# Nanobody substitutions against a bacterial protein-tyrosine-phosphatase

An arginine projecting from a helix is the most distinctive residue of this site on a protein-tyrosine-phosphatase from Gammaproteobacteria. In the starting nanobody complex, it meets an aspartate, an isoleucine and a phenylalanine of the binder. All structures and binding outcomes described here come from computation rather than measurement.

Target sequence: MSHPFDELVLEGSAALLFTPCPGTKTEALKDALLTLKQAGASAILTLMPREEMELNQVTDLPALCEELGLAWFHCPIEDDHAPRADFATAWQQQGPQIHQLLKEGKKVAIHCKGGSGRTGLVAAQILLERGIDKERVKQRIQALRPNALTLAPHQAYFQSLS

Starting nanobody: QVQLVESGGGSVQAGGSLRLSCAASGSTSRIVARAWFRQAPGKGREGVAVIGLGAHYADAVKGRFTISQDNAKNTLYLQMNSLKPEDTAMYYCAADEIYIKGLLLFDPEFYAYWGQGTQVTVSS

Co-folded model of the target and the binder:
């Protein structure tokens, strides 16, 4: 069974792919990345802190992405926590590059461990930053990931966004 | 800030054809999903056809209805052939800025913009 993902399509054939951590499901890491590339991903956005990547044996993500011609972005969020200053610093640097890819009609795969809570939260931030109404963002994210935006720290962070 | 206006409704005998149009205006550049819904008296609103990455149809209209669009004119069309009395309904144009592949194509809750509707009446 190939690495799973769900696709949310935006203007210009751009898309966000919601996916669990490559290499932690039915395929090895490289094969899972190839599955995402074959689905059209141009970039992988990893939300797992480096220690979590070590625990899940996926520290090769950056090297394998480079090998496969995928851009790799790293904006870490501790599991079950709101994004903190390290995420904010990373997003200030990398968020504009992700938005540029979407403007060019490219697809970005977003993952945490399960592809739900943290993945849905960051996808929601991307949609808000693109000017989609906050209530509609929440509705759309939760249609794909019913448990996204349900943890109190995630709800508070999401509400604090403009 | 997207306005949708339907036209082309009317009365026709069973077996006839009608072509509905939906003109879109305003901030239309981010629209990626466009659809036709219908509502018969005393019933809920149901999806008829959706166009996004491709065209999709409700089973009741497959082979008889064709959805299409003219992006230069910001206009969505529904060609309705071989009309039946059960096609009688108010027909609504709908649109949204997000298309979720493989899910919820015919759920009216996932469309942000709606027209006022155009009546189609098919007599026996």
């Amino acid at each position: 069974m190939s690495h799973p993902f769900d696709e949310l399509v935006l203007e210009g054939s751009a898309a966000l792919l919601f996916t669990p951590c490559p290499g932690t499901k039915t395929e090895a890491l490289k094969d899972a990345l190839l599955t995402l590339k074959q689905a059209g991903a141009s970039a992988i956005l990893t939300l797992m802190p480096r220690e979590e990547m070590e625990l899940n044996q996926v520290t090769d993500l950056p090297a394998l992405c480079e090998e496969l011609g995928l851009a790799w972005f790293h904006c870490p969020i501790e599991d079950d926590h709101a994004p903190r200053a390290d995420f904010a610093t990373a997003w200030q640097q990398q968020g504009p590059q992700i938005h540029q890819l979407l403007k060019e009609g490219k697809k970005v795969a977003i993952h945490c461990k399960g592809g739900s809570g943290r993945t849905g939260l960051v996808a929601a931030q991307i949609l808000l930053e693109r000017g989609i109404d906050k209530e509609r963002v929440k509705q759309r994210i939760q249609a794909l990931r019913p448990n996204a935006l349900t943890l109190a720290p995630h709800q508070a962070y999401f509400q604090s966004l403009s | 800030q997207v306005q949708l206006v339907e036209s082309g409704g009317g009365s026709v005998q069973a077996g006839g054809s009608l072509r509905l149009s939906c003109a879109a205006s305003g901030s239309t550049s981010r629209i990626v999903a466009r659809a036709w819904f219908r509502q018969a008296p005393g019933k809920g609103r149901e999806g008829v056809a959706v166009i996004g990455l491709g065209a999709h149809y409700a089973d009741a209209v497959k082979g008889r209805f064709t959805i299409s669009q003219d992006n230069a004119k910001n206009t969505l069309y529904l060609q309705m052939n071989s009309l039946k009395p059960e096609d009688t309904a108010m027909y609504y144009c709908a649109a949204d800025e997000i298309y979720i592949k493989g899910l919820l194509l015919f759920d009216p809750e996932f469309y942000a913009y709606w027209g006022q509707g155009t009546q189609v009446t098919v007599s026996s």

Residues are numbered sequentially along each chain, without an antibody numbering scheme. The arginine is target Arg140, which lies on a helical surface with Arg136, Gln139, Ala143 and Leu144. The site also includes a target strand running from Glu7 to Glu11. The binder engages both surfaces mainly through CDR3, with further contacts from CDR1 and CDR2. Each variant is built on, and compared with, the best design so far.

## p.Ile100Met

The CDR3 substitution p.Ile100Met is predicted to impair binding. Binder Ile100 packs against target Leu144, whereas the methionine variant has no reliable pose. Both side chains are hydrophobic, so the compact, branched shape of isoleucine may fit better than a longer, flexible chain. Ile100 stays.

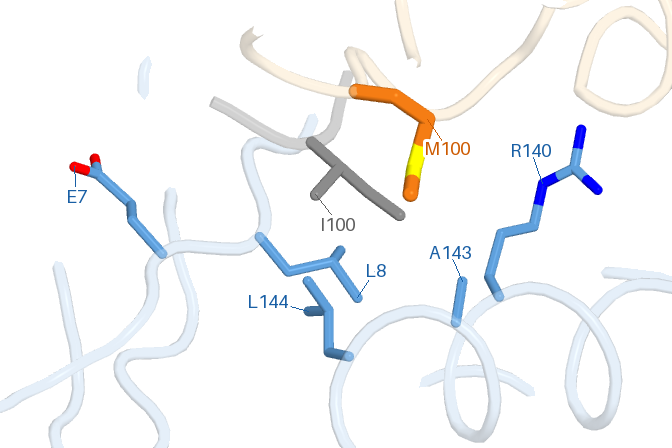
Close-up of p.Ile100Met near target Glu7, Leu8, Arg140, Ala143 and Leu144, with the old side chain in gray, the new one in orange and target residues in blue. Each close-up shows one of several predicted models, with close polar atoms joined by dashes; the text counts only contacts that most of the models share.

## p.Glu109Thr

Also in CDR3, p.Glu109Thr is predicted to improve binding. Binder Glu109 makes two kinds of hydrogen bond to target Gln139, and threonine retains only the one involving the backbone. The contacts do not explain the gain, although a short, neutral side chain may be easier to accommodate here. Thr109 is carried forward.

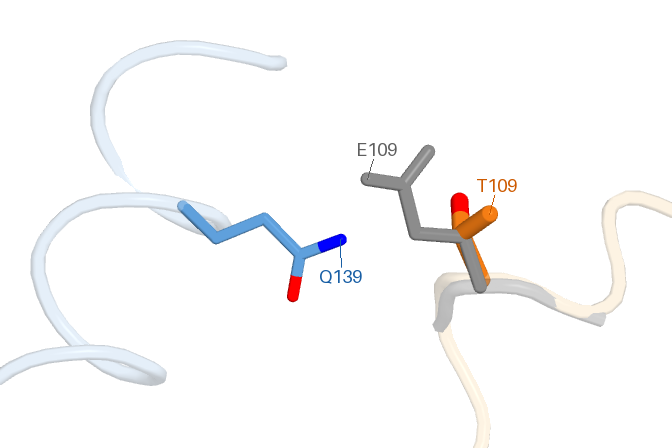
The p.Glu109Thr substitution beside target Gln139.

## p.Lys101Arg

Predicted binding is essentially unchanged by p.Lys101Arg in CDR3. Either binder residue packs against target Glu7, forms a salt bridge with it and pairs with it backbone to backbone. The arginine lies near the like charge of target Lys107, as the lysine does in the starting design. Lys101 is retained.

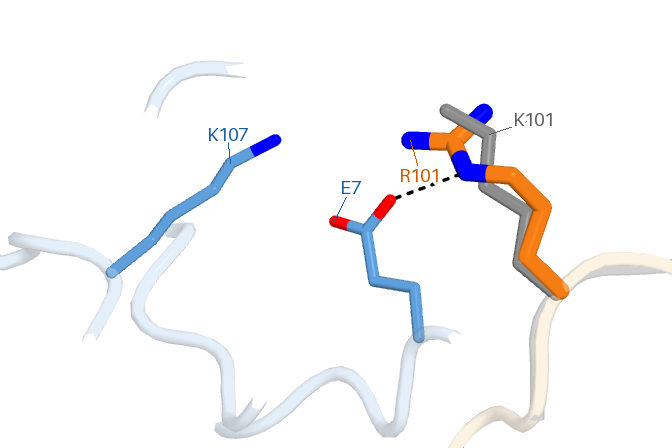
The p.Lys101Arg substitution with target Glu7 and Lys107.

## p.Tyr99Phe + p.Leu103Phe

The CDR3 pair p.Tyr99Phe + p.Leu103Phe is predicted to impair binding severely. Beforehand, binder Tyr99 packs on target Val9 and shares a backbone hydrogen bond with it, while binder Leu103 grazes target Ala143 and Leu144. The variant cannot be placed with confidence. The missing hydroxyl, the bulkier ring at 103 or both could be responsible, and neither substitution is kept.

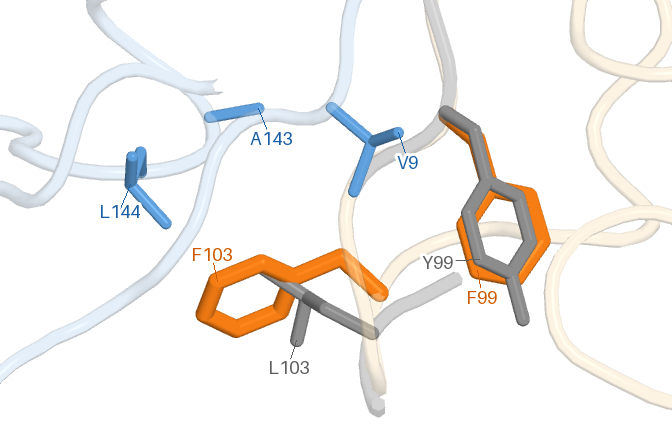
The p.Tyr99Phe + p.Leu103Phe pair with target Val9, Ala143 and Leu144.

## p.Asp96Gly

In CDR3, p.Asp96Gly is predicted to impair binding greatly. Binder Asp96 forms salt bridges with both target Arg136 and Arg140. Glycine has no side chain to offer them and may also loosen the loop, and no dependable pose emerges. The aspartate stays.

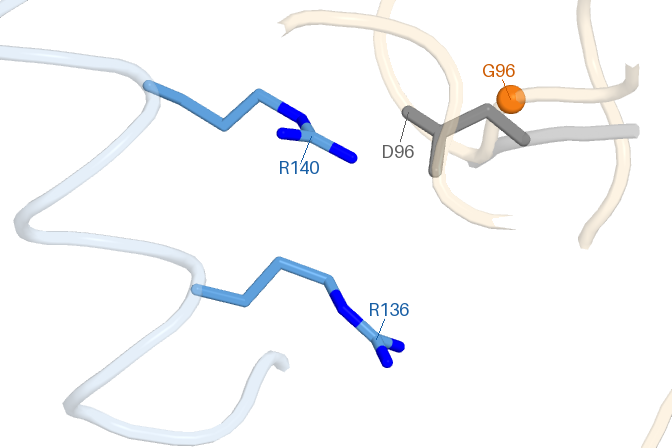
The p.Asp96Gly substitution facing target Arg136 and Arg140.

## p.Asp96Leu

At the same position, p.Asp96Leu is predicted to impair binding sharply. Leucine is branched like aspartate but cannot form salt bridges with the two target arginines, and the pose is again uncertain. Since a flexible residue and a hydrophobic one both fare poorly, the loss of the carboxylate is the likely common cause. Asp96 is retained.

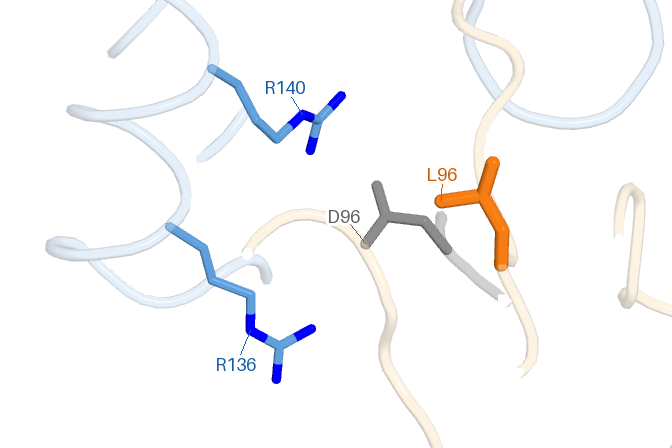
The p.Asp96Leu substitution facing target Arg136 and Arg140.

## p.Ser29Asp

The CDR1 substitution p.Ser29Asp is predicted to improve binding. Serine and aspartate alike make only glancing contact with target Glu11. An acid beside another acid offers no obvious advantage, so the contacts leave this result unexplained. Asp29 joins the best design so far.

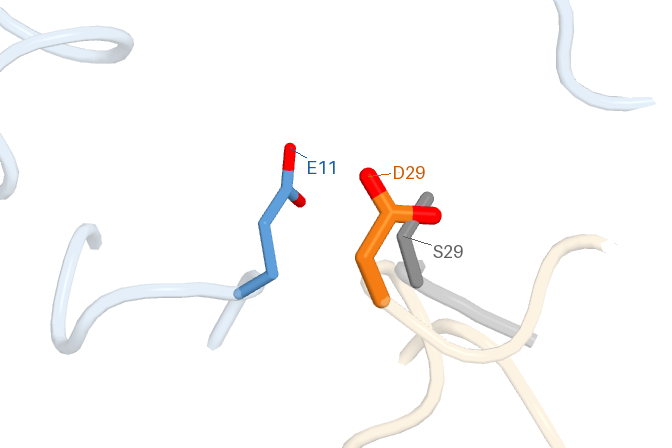
The p.Ser29Asp substitution near target Glu11.

## p.Lys101Arg

With Asp29 in place, p.Lys101Arg makes no appreciable difference to predicted binding. The binder arginine reproduces the backbone hydrogen bond, packing and salt bridge with target Glu7, and sits close to target Lys107. A long, positive side chain of either kind seems adequate, and the lysine remains.

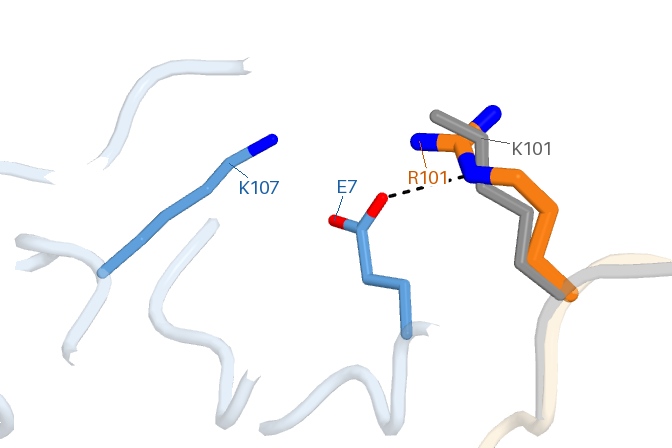
The p.Lys101Arg substitution between target Glu7 and Lys107.

## p.Arg30Tyr + p.Ile98Leu

Together, p.Arg30Tyr + p.Ile98Leu are predicted to impair binding markedly. In CDR1, binder Arg30 packs on target Glu11 and hydrogen-bonds to the backbone of target Arg130. In CDR3, binder Ile98 nestles among target Leu8, Leu127, Ile132 and Arg140.

The variant yields no trustworthy pose. Tyrosine lacks the charge and flexible reach of arginine, and leucine branches differently from isoleucine, but their effects cannot be separated. Both are discarded.

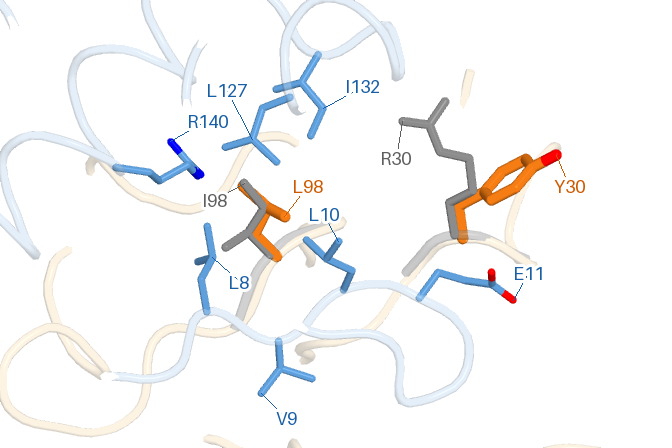
The p.Arg30Tyr + p.Ile98Leu pair with target Leu8, Val9, Leu10, Glu11, Leu127, Ile132 and Arg140.

## p.Leu53Pro

In CDR2, p.Leu53Pro is predicted to improve binding. Proline packs against target Val9 as leucine does, and binder Lys101 now packs on that valine too. The ring may stiffen the loop while preserving a nonpolar contact with the strand. Pro53 is carried forward.

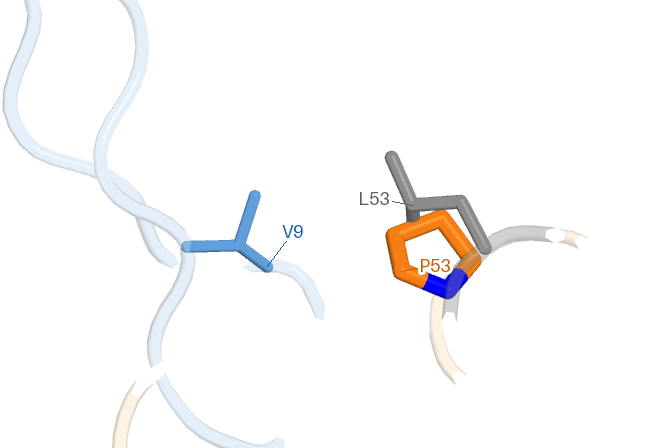
The p.Leu53Pro substitution against target Val9.

## p.Arg30Thr + p.Leu103Asn

The combination p.Arg30Thr + p.Leu103Asn is predicted to impair binding substantially. Binder Thr30 only brushes target Glu11 and lacks the arginine's hydrogen bond to the target Arg130 backbone. Binder Asn103 loses the leucine's light contact with target Ala143.

Elsewhere, binder Lys101 loses its hydrogen bond, packing and salt bridge with target Glu7, while binder Leu104 gains packing on target Ala143 and binder Thr109 a backbone hydrogen bond to target Gln139. This suggests that CDR3 shifts, although neither substitution can be singled out as the cause. Neither is kept.

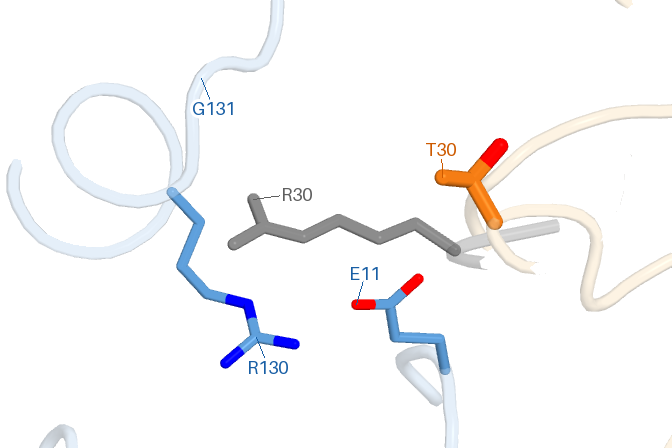
The p.Arg30Thr substitution with target Glu11, Arg130 and Gly131.

## p.Lys101Arg

In the design carrying Pro53, p.Lys101Arg leaves predicted binding about level. Arginine preserves the contacts with target Glu7 and the proximity to target Lys107, but lacks the lysine's packing on target Val9. That contact appears to matter little, and Lys101 stays.

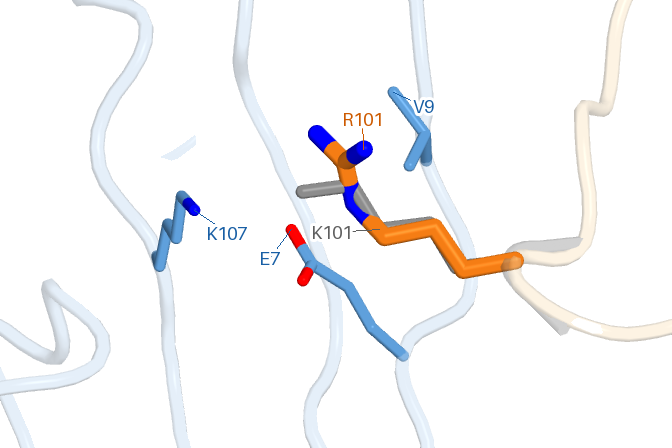
The p.Lys101Arg substitution with target Glu7, Val9 and Lys107.

## p.Asp29Ser

The CDR1 reversion p.Asp29Ser is predicted to have little effect on binding. Both binder residues sit at the fringe of the interface, scarcely reaching target Glu11. The earlier advantage of aspartate may therefore depend on the surrounding sequence, or may not be robust. Asp29 remains.

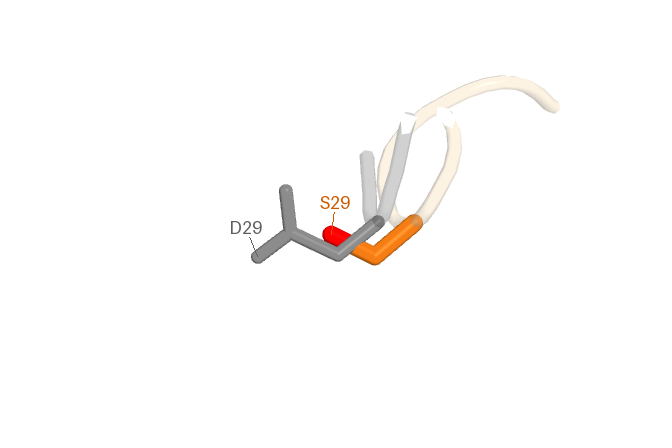
The p.Asp29Ser substitution, with no target residue near enough to be drawn.

## p.Lys101Arg + p.Leu104Gly

The CDR3 pair p.Lys101Arg + p.Leu104Gly is predicted to improve binding. Binder Arg101 keeps the lysine's contacts with target Glu7 and Val9, and position 104 makes no lasting target contact before or after. Binder Leu103, however, now packs on target Ala143 and Leu144, while binder Ile98 loses contact with target Leu127.

Arginine alone is neutral in this same design, which points to the glycine, either by itself or in concert with the arginine. Its backbone freedom may let Leu103 settle against the helix. Both substitutions are carried forward.

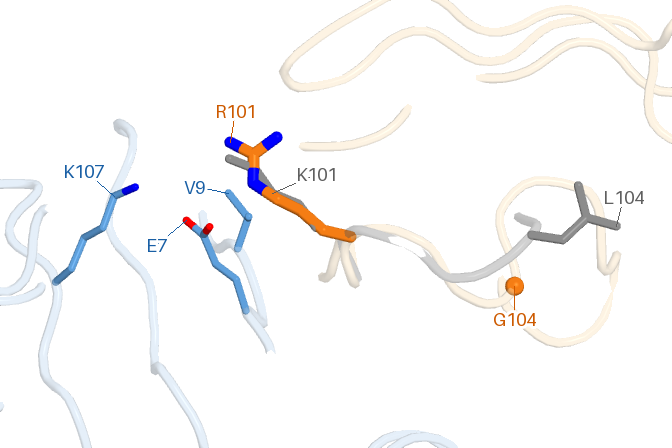
The p.Lys101Arg + p.Leu104Gly pair with target Glu7, Val9 and Lys107.

## p.Ile98Asp + p.Leu103Trp

Within CDR3, p.Ile98Asp + p.Leu103Trp is predicted to impair binding heavily. Binder Ile98 packs on target Leu8, Ile132 and Arg140, and binder Leu103 on target Ala143 and Leu144, but the variant has no reliable pose. Aspartate would put a charge into largely nonpolar surroundings, and tryptophan may be too large for its patch. Either could account for the result, and both are dropped.

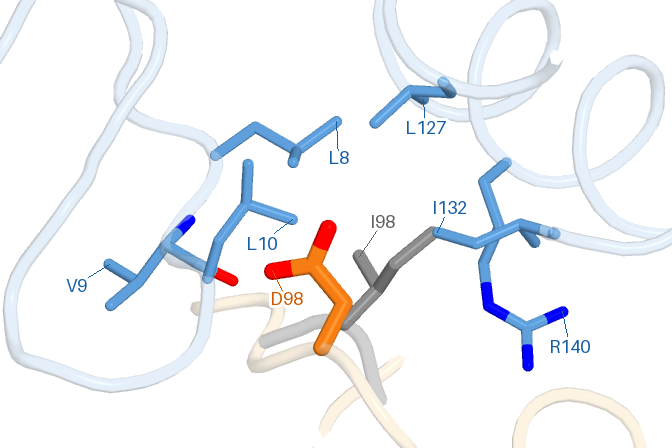
The p.Ile98Asp substitution, with the variant overlaid on the earlier design's pose, among target Leu8, Val9, Leu10, Leu127, Ile132 and Arg140.

## p.Leu103Gly

On its own, p.Leu103Gly is predicted to impair binding. Glycine gives up the packing on target Ala143 and Leu144, and binder Ile100 loses contact with target Leu8. Binder Arg30, Val32 and Ile98 gain packing on target Arg130, Val9 and Leu127, respectively, but apparently this does not compensate. The result supports a role for the leucine's nonpolar contact, and Leu103 stays.

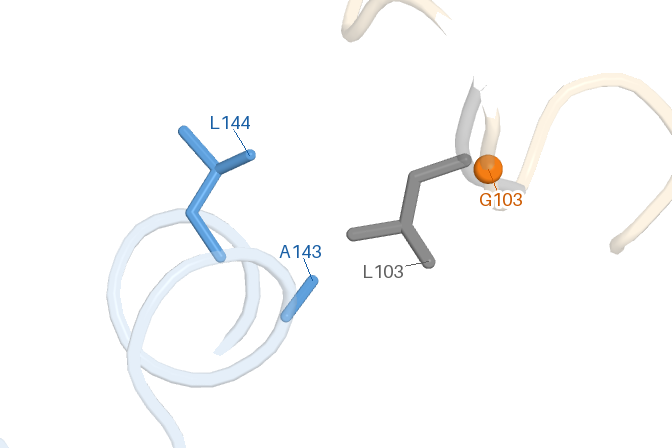
The p.Leu103Gly substitution beside target Ala143 and Leu144.

## p.Phe110Glu

The CDR3 substitution p.Phe110Glu is predicted to impair binding. Binder Phe110 lies across target Gln139, Arg140 and Ala143, with a backbone hydrogen bond to Arg140. Glutamate keeps that bond and the Arg140 packing, and adds a salt bridge to Arg140 and a backbone hydrogen bond to target Arg136. It no longer packs on Gln139 or Ala143.

Other contacts rearrange, with binder Glu97 losing its salt bridge to target Arg136 and binder Ile100 its packing on target Arg140. Broad aromatic coverage seems to be worth more here than an extra charge pair. Phe110 is retained.

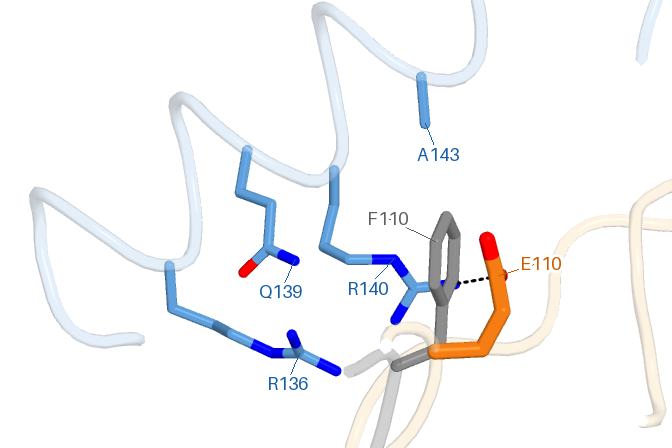
The p.Phe110Glu substitution with target Arg136, Gln139, Arg140 and Ala143.

## p.Thr109Ser

Predicted binding holds roughly steady with p.Thr109Ser in CDR3. In the best design so far, binder Thr109 hydrogen-bonds to target Gln139 and makes a backbone hydrogen bond to target Arg140, whereas serine only skims both. These bonds therefore seem to contribute little. Thr109 stays.

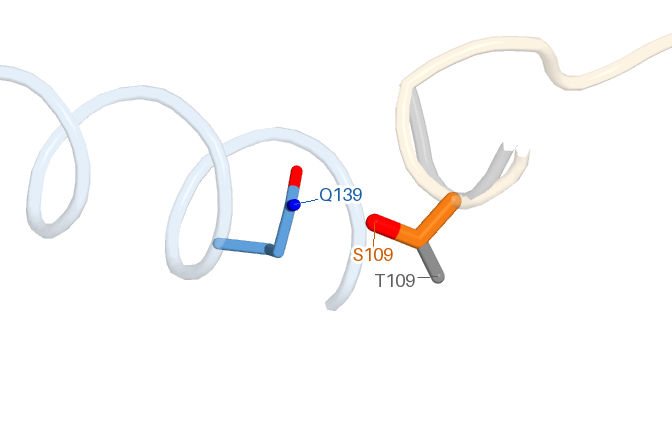
The p.Thr109Ser substitution beside target Gln139.

## The resulting design

The best design overall carries p.Ser29Asp + p.Leu53Pro + p.Lys101Arg + p.Leu104Gly + p.Glu109Thr. Relative to the starting nanobody, this set is predicted to improve binding greatly, and the interface is modelled with confidence.

Final nanobody: QVQLVESGGGSVQAGGSLRLSCAASGSTDRIVARAWFRQAPGKGREGVAVIGPGAHYADAVKGRFTISQDNAKNTLYLQMNSLKPEDTAMYYCAADEIYIRGLGLFDPTFYAYWGQGTQVTVSS

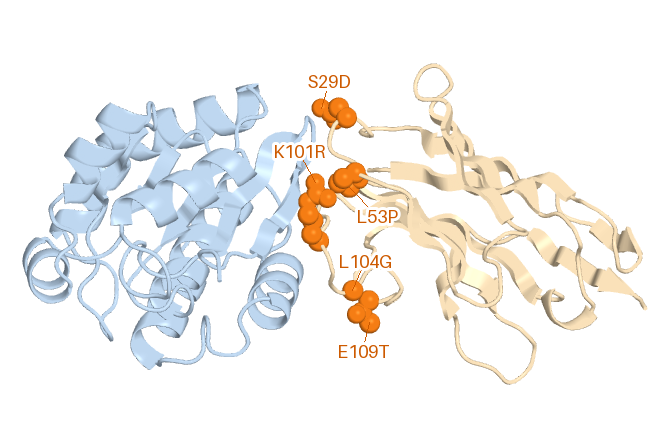
The whole final complex, with the target in pale blue, the binder in pale orange and side chains that differ from the start as orange spheres.

## What this target wants from a binder

On the helical surface, the predictions favor an aspartate at binder position 96 to bridge target Arg136 and Arg140. They also favor a phenylalanine at 110 across target Gln139, Arg140 and Ala143, and branched hydrophobic residues, Ile100 and Leu103, against target Leu144 and its neighbors.

Along the strand, they favor backbone pairing from binder positions 99 and 101, with either lysine or arginine at 101 facing target Glu7. Binder Arg30, Ile98 and Tyr99 appear worth preserving, although each is altered only alongside another substitution.

Around this core, the predictions favor proline at binder position 53, glycine at 104 in the company of Arg101, and threonine or serine at 109. The preference for aspartate at 29 is uncertain. They disfavor removing the charge at 96, placing methionine at 100, stripping the side chain from 103, and trading the aromatic ring at 110 for an acid, even beside an arginine-rich surface.